# Designing a minibinder for a DUF4286 family protein

A tryptophan, with a second one two residues along the same strand, marks this site on a DUF4286 family protein from a Bacteroidota bacterium. An 88-residue minibinder was modelled against it, and each mutant was compared with the baseline, the best design up to that point. Every structure and every effect on binding here came from a computer prediction, with nothing measured.

Target sequence: MRIYAVRVELEAEIAEAWQRWMVHTHIPEVLQTGYFRGHRFGEVVEPPPPAGYRTFLVLYEAASAESLQAYLEKEAPRLRAAYPPEFQGRFRAERWVWEMR

Starting binder: DELTLPTRLFGEDDESVDFTLTIGDDGISLEGNEDDPLFQKMKPIKDRRALERSGGSEEDRRRYRRMDRMFKSMKKEFEEFLEDIRRR

A model of the two together, with the target as the first chain:
Amino acid sequence: MRIYAVRVELEAEIAEAWQRWMVHTHIPEVLQTGYFRGHRFGEVVEPPPPAGYRTFLVLYEAASAESLQAYLEKEAPRLRAAYPPEFQGRFRAERWVWEMR
Amino acid sequence: DELTLPTRLFGEDDESVDFTLTIGDDGISLEGNEDDPLFQKMKPIKDRRALERSGGSEEDRRRYRRMDRMFKSMKKEFEEFLEDIRRR
């Protein structure tokens, strides 16, 4: 099993709007690709973010190793390019893949 | 209670680095290709014992502690997600 993890640190001012966009738009679009079986999304408080920032983590369960590779090649660039302009330059994202047995 | 994970971290231009991440009560450690420039950027946090033995800078110790806290937090979220998956 592979988990695709995205850790996002963003300006506190945009956090509510970004959170709504994640829940109502972005996460559904990612799941609709059919490459993932499920997700977990929430705000994390450890370690404390820099003053004026908030941190979020989204985890996706990949359907298979092949599905994750296909997502990263075919869909991820497009979905990153579709990021709303109002968030541009106001967040930082780290992307991880973890392999589990 | 130690978790060892084959890990891929993505850079900006879809470049990636592979390494083995270990998260345990005694701290975190990273094992990877020492010749990879992307892996070398993570070198100060690769091994708690090596950092302690070398007497690394206060800045290096702060980076290590922050990364250790980060991975332990992510491990907790990850383990809760795995429990949710098993319940399906």

The binder's first strand paired with the target strand carrying those tryptophans, W96 and W98, while its third helix lay across the neighbouring sheet and loop. All substitutions were in the binder.

## 1. E77M

E77, in the third helix, formed a salt bridge with the target's R40 and touched its V44 and L57. With methionine there, predicted affinity stayed about level, and the substitution was dropped. M77 lay against the target's R40, F41, L57 and L59, so added nonpolar contact may have offset the lost charge pair.

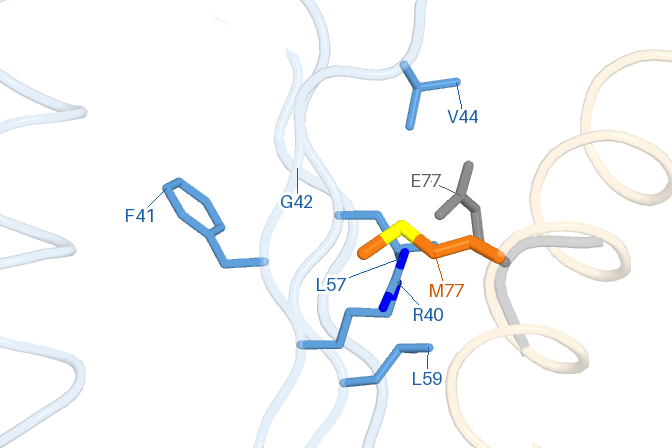
E77M near the target's R40, F41, L57 and L59, with the old side chain gray, the new one orange and target residues blue. Throughout, dashed lines are the polar contacts of just the one model drawn; the text goes by what most predictions agree on, which may be fewer bonds.

## 2. T7I/M74L/L82F

T7 in the first strand and M74 in the third helix both rested on the target's W96 and W98, with M74 also reaching L57. L82 only grazed the target's M1 and M100. The mutant ranked far worse and was discarded. No reliable bound structure emerged. Branched or bulkier side chains may have fitted poorly around the tryptophans, but no single substitution could be blamed.

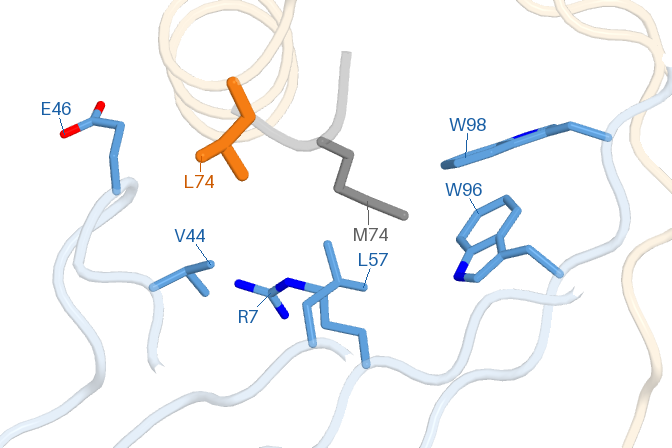
M74L, laid onto the earlier design's pose, with the target's L57, W96 and W98.

## 3. L5F/F10W/R69Y

In the first strand, L5 touched the target's W98 and M100, and F10 touched its L72, R95 and V97. Helix residue R69 lay against the target's P47 and formed a salt bridge with its E46. Computed binding went down sharply, so the baseline stood.

F5 and W10 kept their partners, and W10 added the target's W96. Y69 gave up E46 and hydrogen-bonded to the target's P48 backbone, while the binder's R66 and M70 lost contact with P47. This rearrangement may have contributed, though the substitutions were not separated.

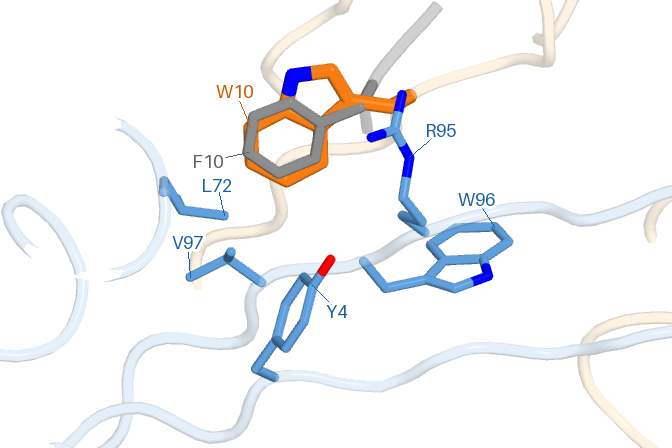
F10W among the target's L72, R95, W96 and V97.

## 4. I28Y

I28 sat in the binder's third strand and had no lasting contact with the target. Predicted affinity rose, and I28Y became the baseline. Y28 made no lasting contact either, so the interface did not explain the gain. An effect on the binder's own fold was one possibility.

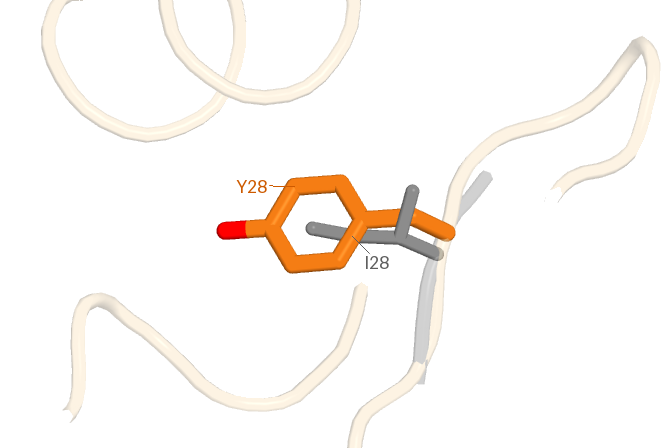
I28Y, with no target residue close enough to be drawn.

## 5. D84E

D84, late in the third helix, formed a salt bridge with the target's R40. The mutant ranked about the same and was set aside. Glutamate kept the bridge, suggesting that the flexible arginine could meet an acid of either length.

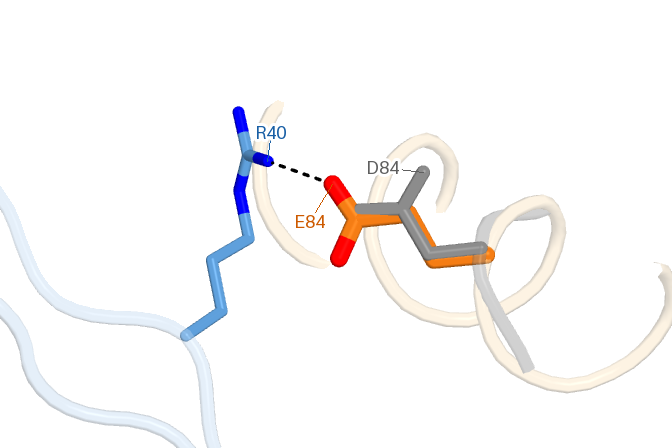
D84E beside the target's R40.

## 6. R8H

R8 paired with the target's V97 through a backbone hydrogen bond. Computed binding barely moved, and the baseline stayed. H8 made the same bond, as expected for a contact that does not use the side chain. Elsewhere, the binder's D14 lost a salt bridge to the target's R80 at no evident cost.

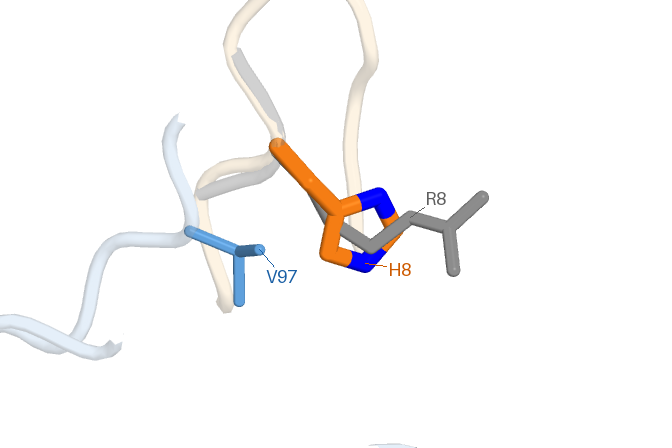
R8H beside the target's V97.

## 7. P6K

P6 lay against the target's E99, their backbones joined by a hydrogen bond. Lysine left predicted affinity essentially unchanged and was not kept. K6 preserved both contacts but formed no salt bridge with E99, so its positive charge apparently added little.

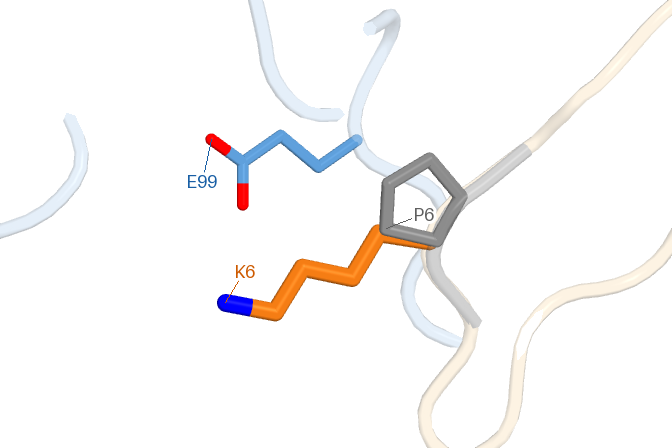
P6K beside the target's E99.

## 8. R8H/D47S/E77M

R8 bonded to the backbone of the target's V97, E77 paired with its R40, and D47 sat in a binder loop without a regular target partner. The combination ranked level with the baseline and went no further. H8 and M77 made the contacts they had made individually, and S47 found no partner, so there was little new to reward.

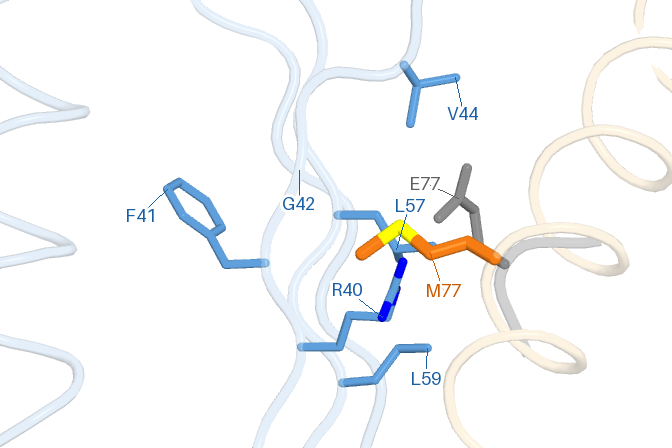
E77M with the target's R40, F41, V44, L57 and L59.

## 9. F81D

From the third helix, F81 nestled among the target's I3, G38, H39, R40, L59, Y60 and E61. Predicted affinity fell steeply, and the mutant was discarded. The prediction no longer settled on a bound arrangement. Aspartate probably left this broad patch unfilled, while placing a charge beside the target's nonpolar I3 and L59 and acidic E61.

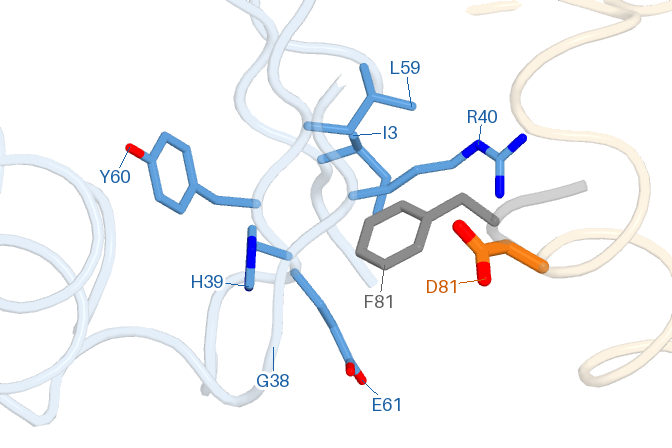
F81D, laid onto the earlier design's pose, with the target's I3, R40, L59 and E61.

## 10. L9G

L9, in the first strand, leaned on the target's W96. Removing its side chain made no real difference to computed binding, and leucine was retained. G9 only brushed the target's R95 and W96. The binder's F71 also lost W96, but F10 picked it up, perhaps compensating.

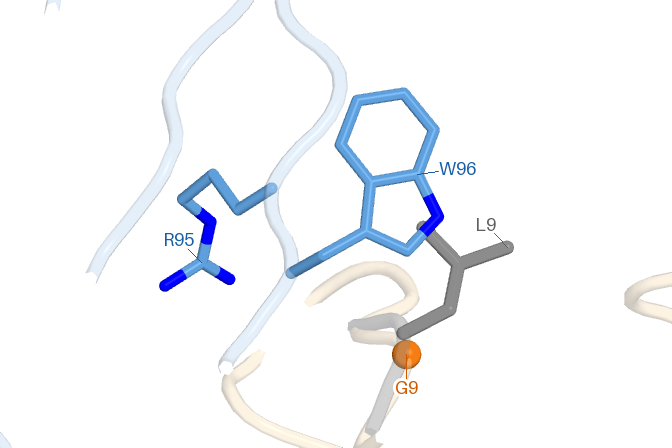
L9G near the target's R95 and W96.

## 11. R66E/R69K/M70F

These helix residues all touched P47 in the target's proline-rich loop. R66 also hydrogen-bonded to the target's P48 backbone, R69 paired with its E46, and M70 reached its R7 and W96. This mutant ranked worse and was not carried forward.

E66 had no stable partner, K69 kept P47 without the salt bridge, and F70 kept R7 and W96 but lost P47. A looser hold on the loop was the likely cause, though each substitution's share was unknown.

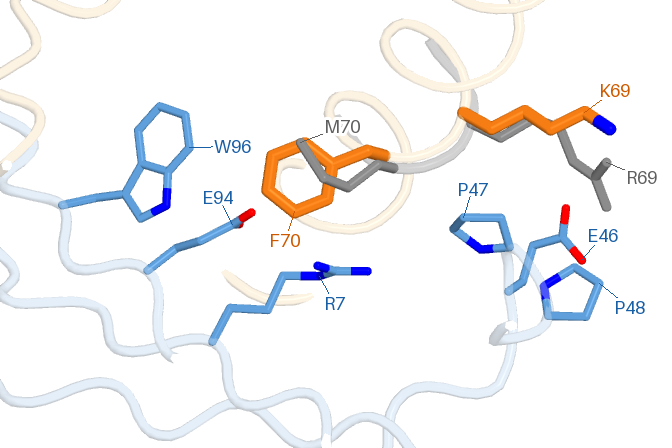
M70F and R69K with the target's R7, E46, P47 and W96.

## 12. F78K

F78, in the third helix, sat against the target's I3, W98 and M100. With lysine, computed binding went far down, and the baseline held. The binder could not be placed with confidence. These partners are all nonpolar, so the likely problem was burying a charge with nothing to balance it.

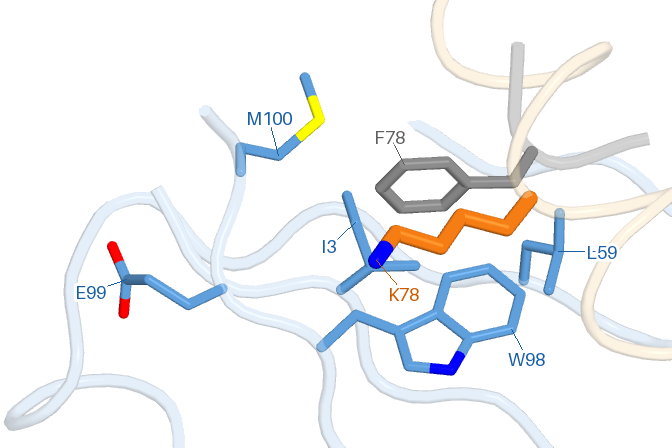
F78K with the target's I3, W98 and M100.

## 13. L5F/T7M/M70E

In the baseline, L5 touched the target's W98, T7 its W96 and W98, and M70 its R7, P47 and W96. A large fall in predicted affinity ruled the mutant out. The binder shifted position, F5 and E70 had no persistent contacts, and M7 only skimmed W98. Disturbing both strand and helix around the tryptophans probably unseated it, but no substitution was tested alone.

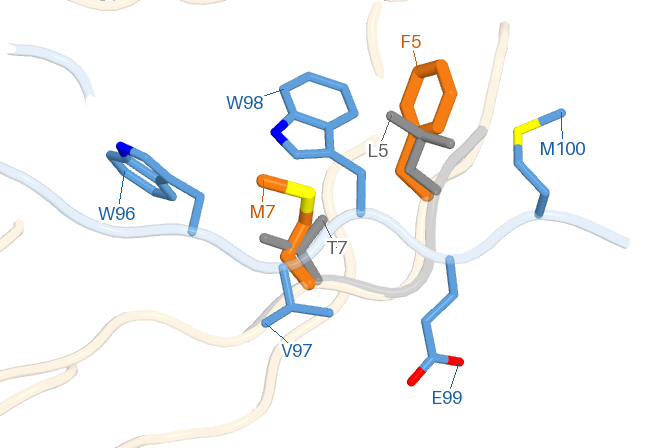
T7M and L5F near the target's W96, W98 and M100.

## 14. F19A/E77Q/F78L

F19, in the second strand, grazed the target's W96. E77 paired with the target's R40 and touched V44 and L57, while F78 covered its I3, W98 and M100. The ranking hardly changed, and neither did the baseline.

A19 fell out of contact and Q77 kept only L57, again suggesting that this salt bridge was dispensable. L78 retained all of phenylalanine's partners, so nonpolar bulk seemed to matter more there than an aromatic ring.

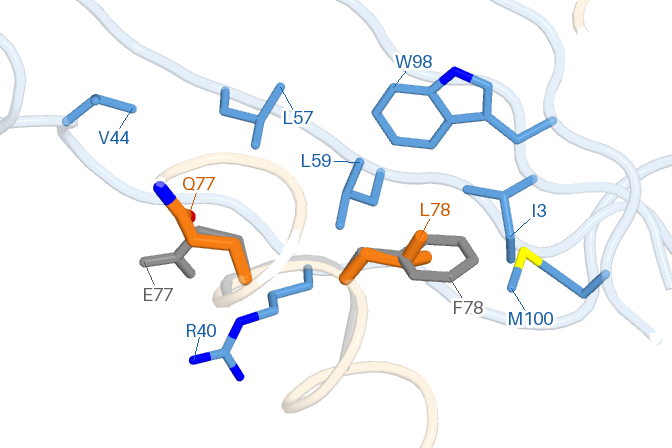
F78L and E77Q with the target's I3, R40, L57, W98 and M100.

## 15. P6D/R8H/D84E

P6 and R8 bonded to the backbones of the target's E99 and V97 respectively, and D84 paired with its R40. Computed binding went up, and all three substitutions joined I28Y in the baseline.

Those bonds survived. Although D6 sat near the like-charged E99, it formed a salt bridge with the target's terminal R101. The binder's T4 also gained a backbone hydrogen bond to R101, extending the strand pairing. These contacts offered a plausible explanation, since R8H and D84E had each been neutral. P6D was never tested alone, however, so the gain belonged to the combination.

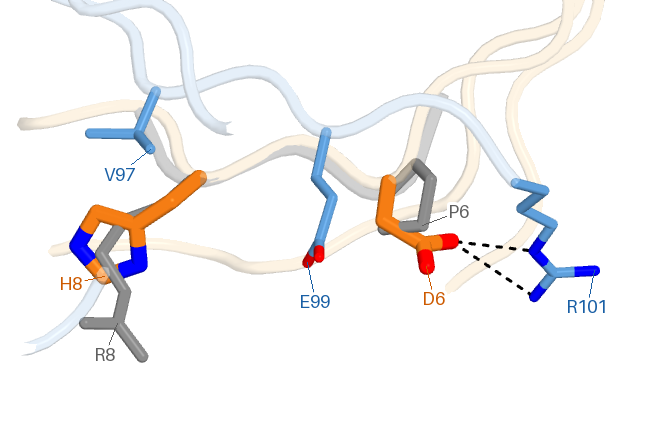
P6D and R8H with the target's V97, E99 and R101.

## 16. F78Y/E80N/L82M

Along the third helix, F78 touched the target's I3, W98 and M100, E80 formed a salt bridge with its R40, and L82 met its M1. Predicted affinity held steady, and the substitutions were not adopted. Y78 lost M100, N80 touched R40 without a salt bridge, and M82 added I3. Small losses and gains may have cancelled out.

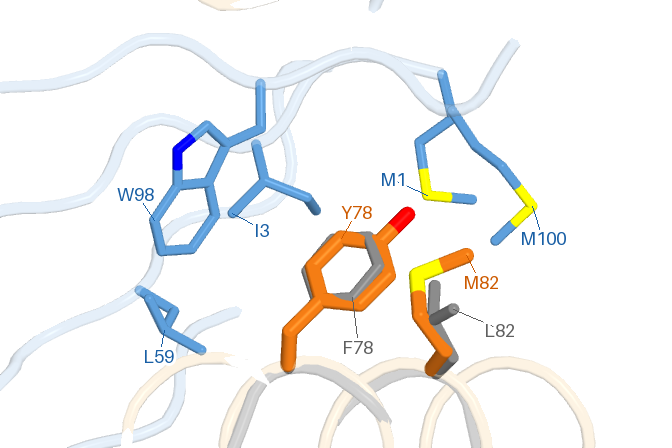
F78Y and L82M with the target's M1, I3, W98 and M100.

## What the predictions favored

The best design carried P6D/R8H/I28Y/D84E. It ranked far better than the start, with a confidently predicted interface.

Final binder: DELTLDTHLFGEDDESVDFTLTIGDDGYSLEGNEDDPLFQKMKPIKDRRALERSGGSEEDRRRYRRMDRMFKSMKKEFEEFLEEIRRR

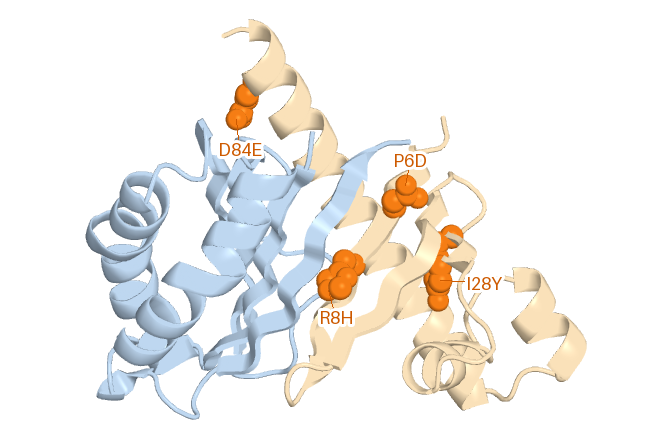
The whole final complex, with the target pale blue, the binder pale orange and side chains that differ from the start as orange spheres.

The predictions favored large, uncharged side chains at binder positions 78 and 81. F81 covered the patch around the target's I3 and L59, and position 78 accepted phenylalanine or, within combined mutants, leucine or tyrosine. F78K and F81D were each enough to erase the predicted pose.

The binder's first strand did best paired with the target from R95 to R101, with an acid at position 6 beside R101. Positions 8 and 9 were forgiving, as were 77 and 84 near the target's R40. Tyrosine was favored at 28, for reasons the contacts did not reveal.

L5, T7, M70 and M74 supplied modest, mostly nonpolar side chains around the target's tryptophans, while arginines at 66 and 69 held its E46–P48 loop. Every mutant that altered these positions ranked worse, though always with several substitutions together. The predictions thus favored preserving that fit, avoiding wholesale changes around the tryptophans and loop, and keeping charge out of positions 78 and 81.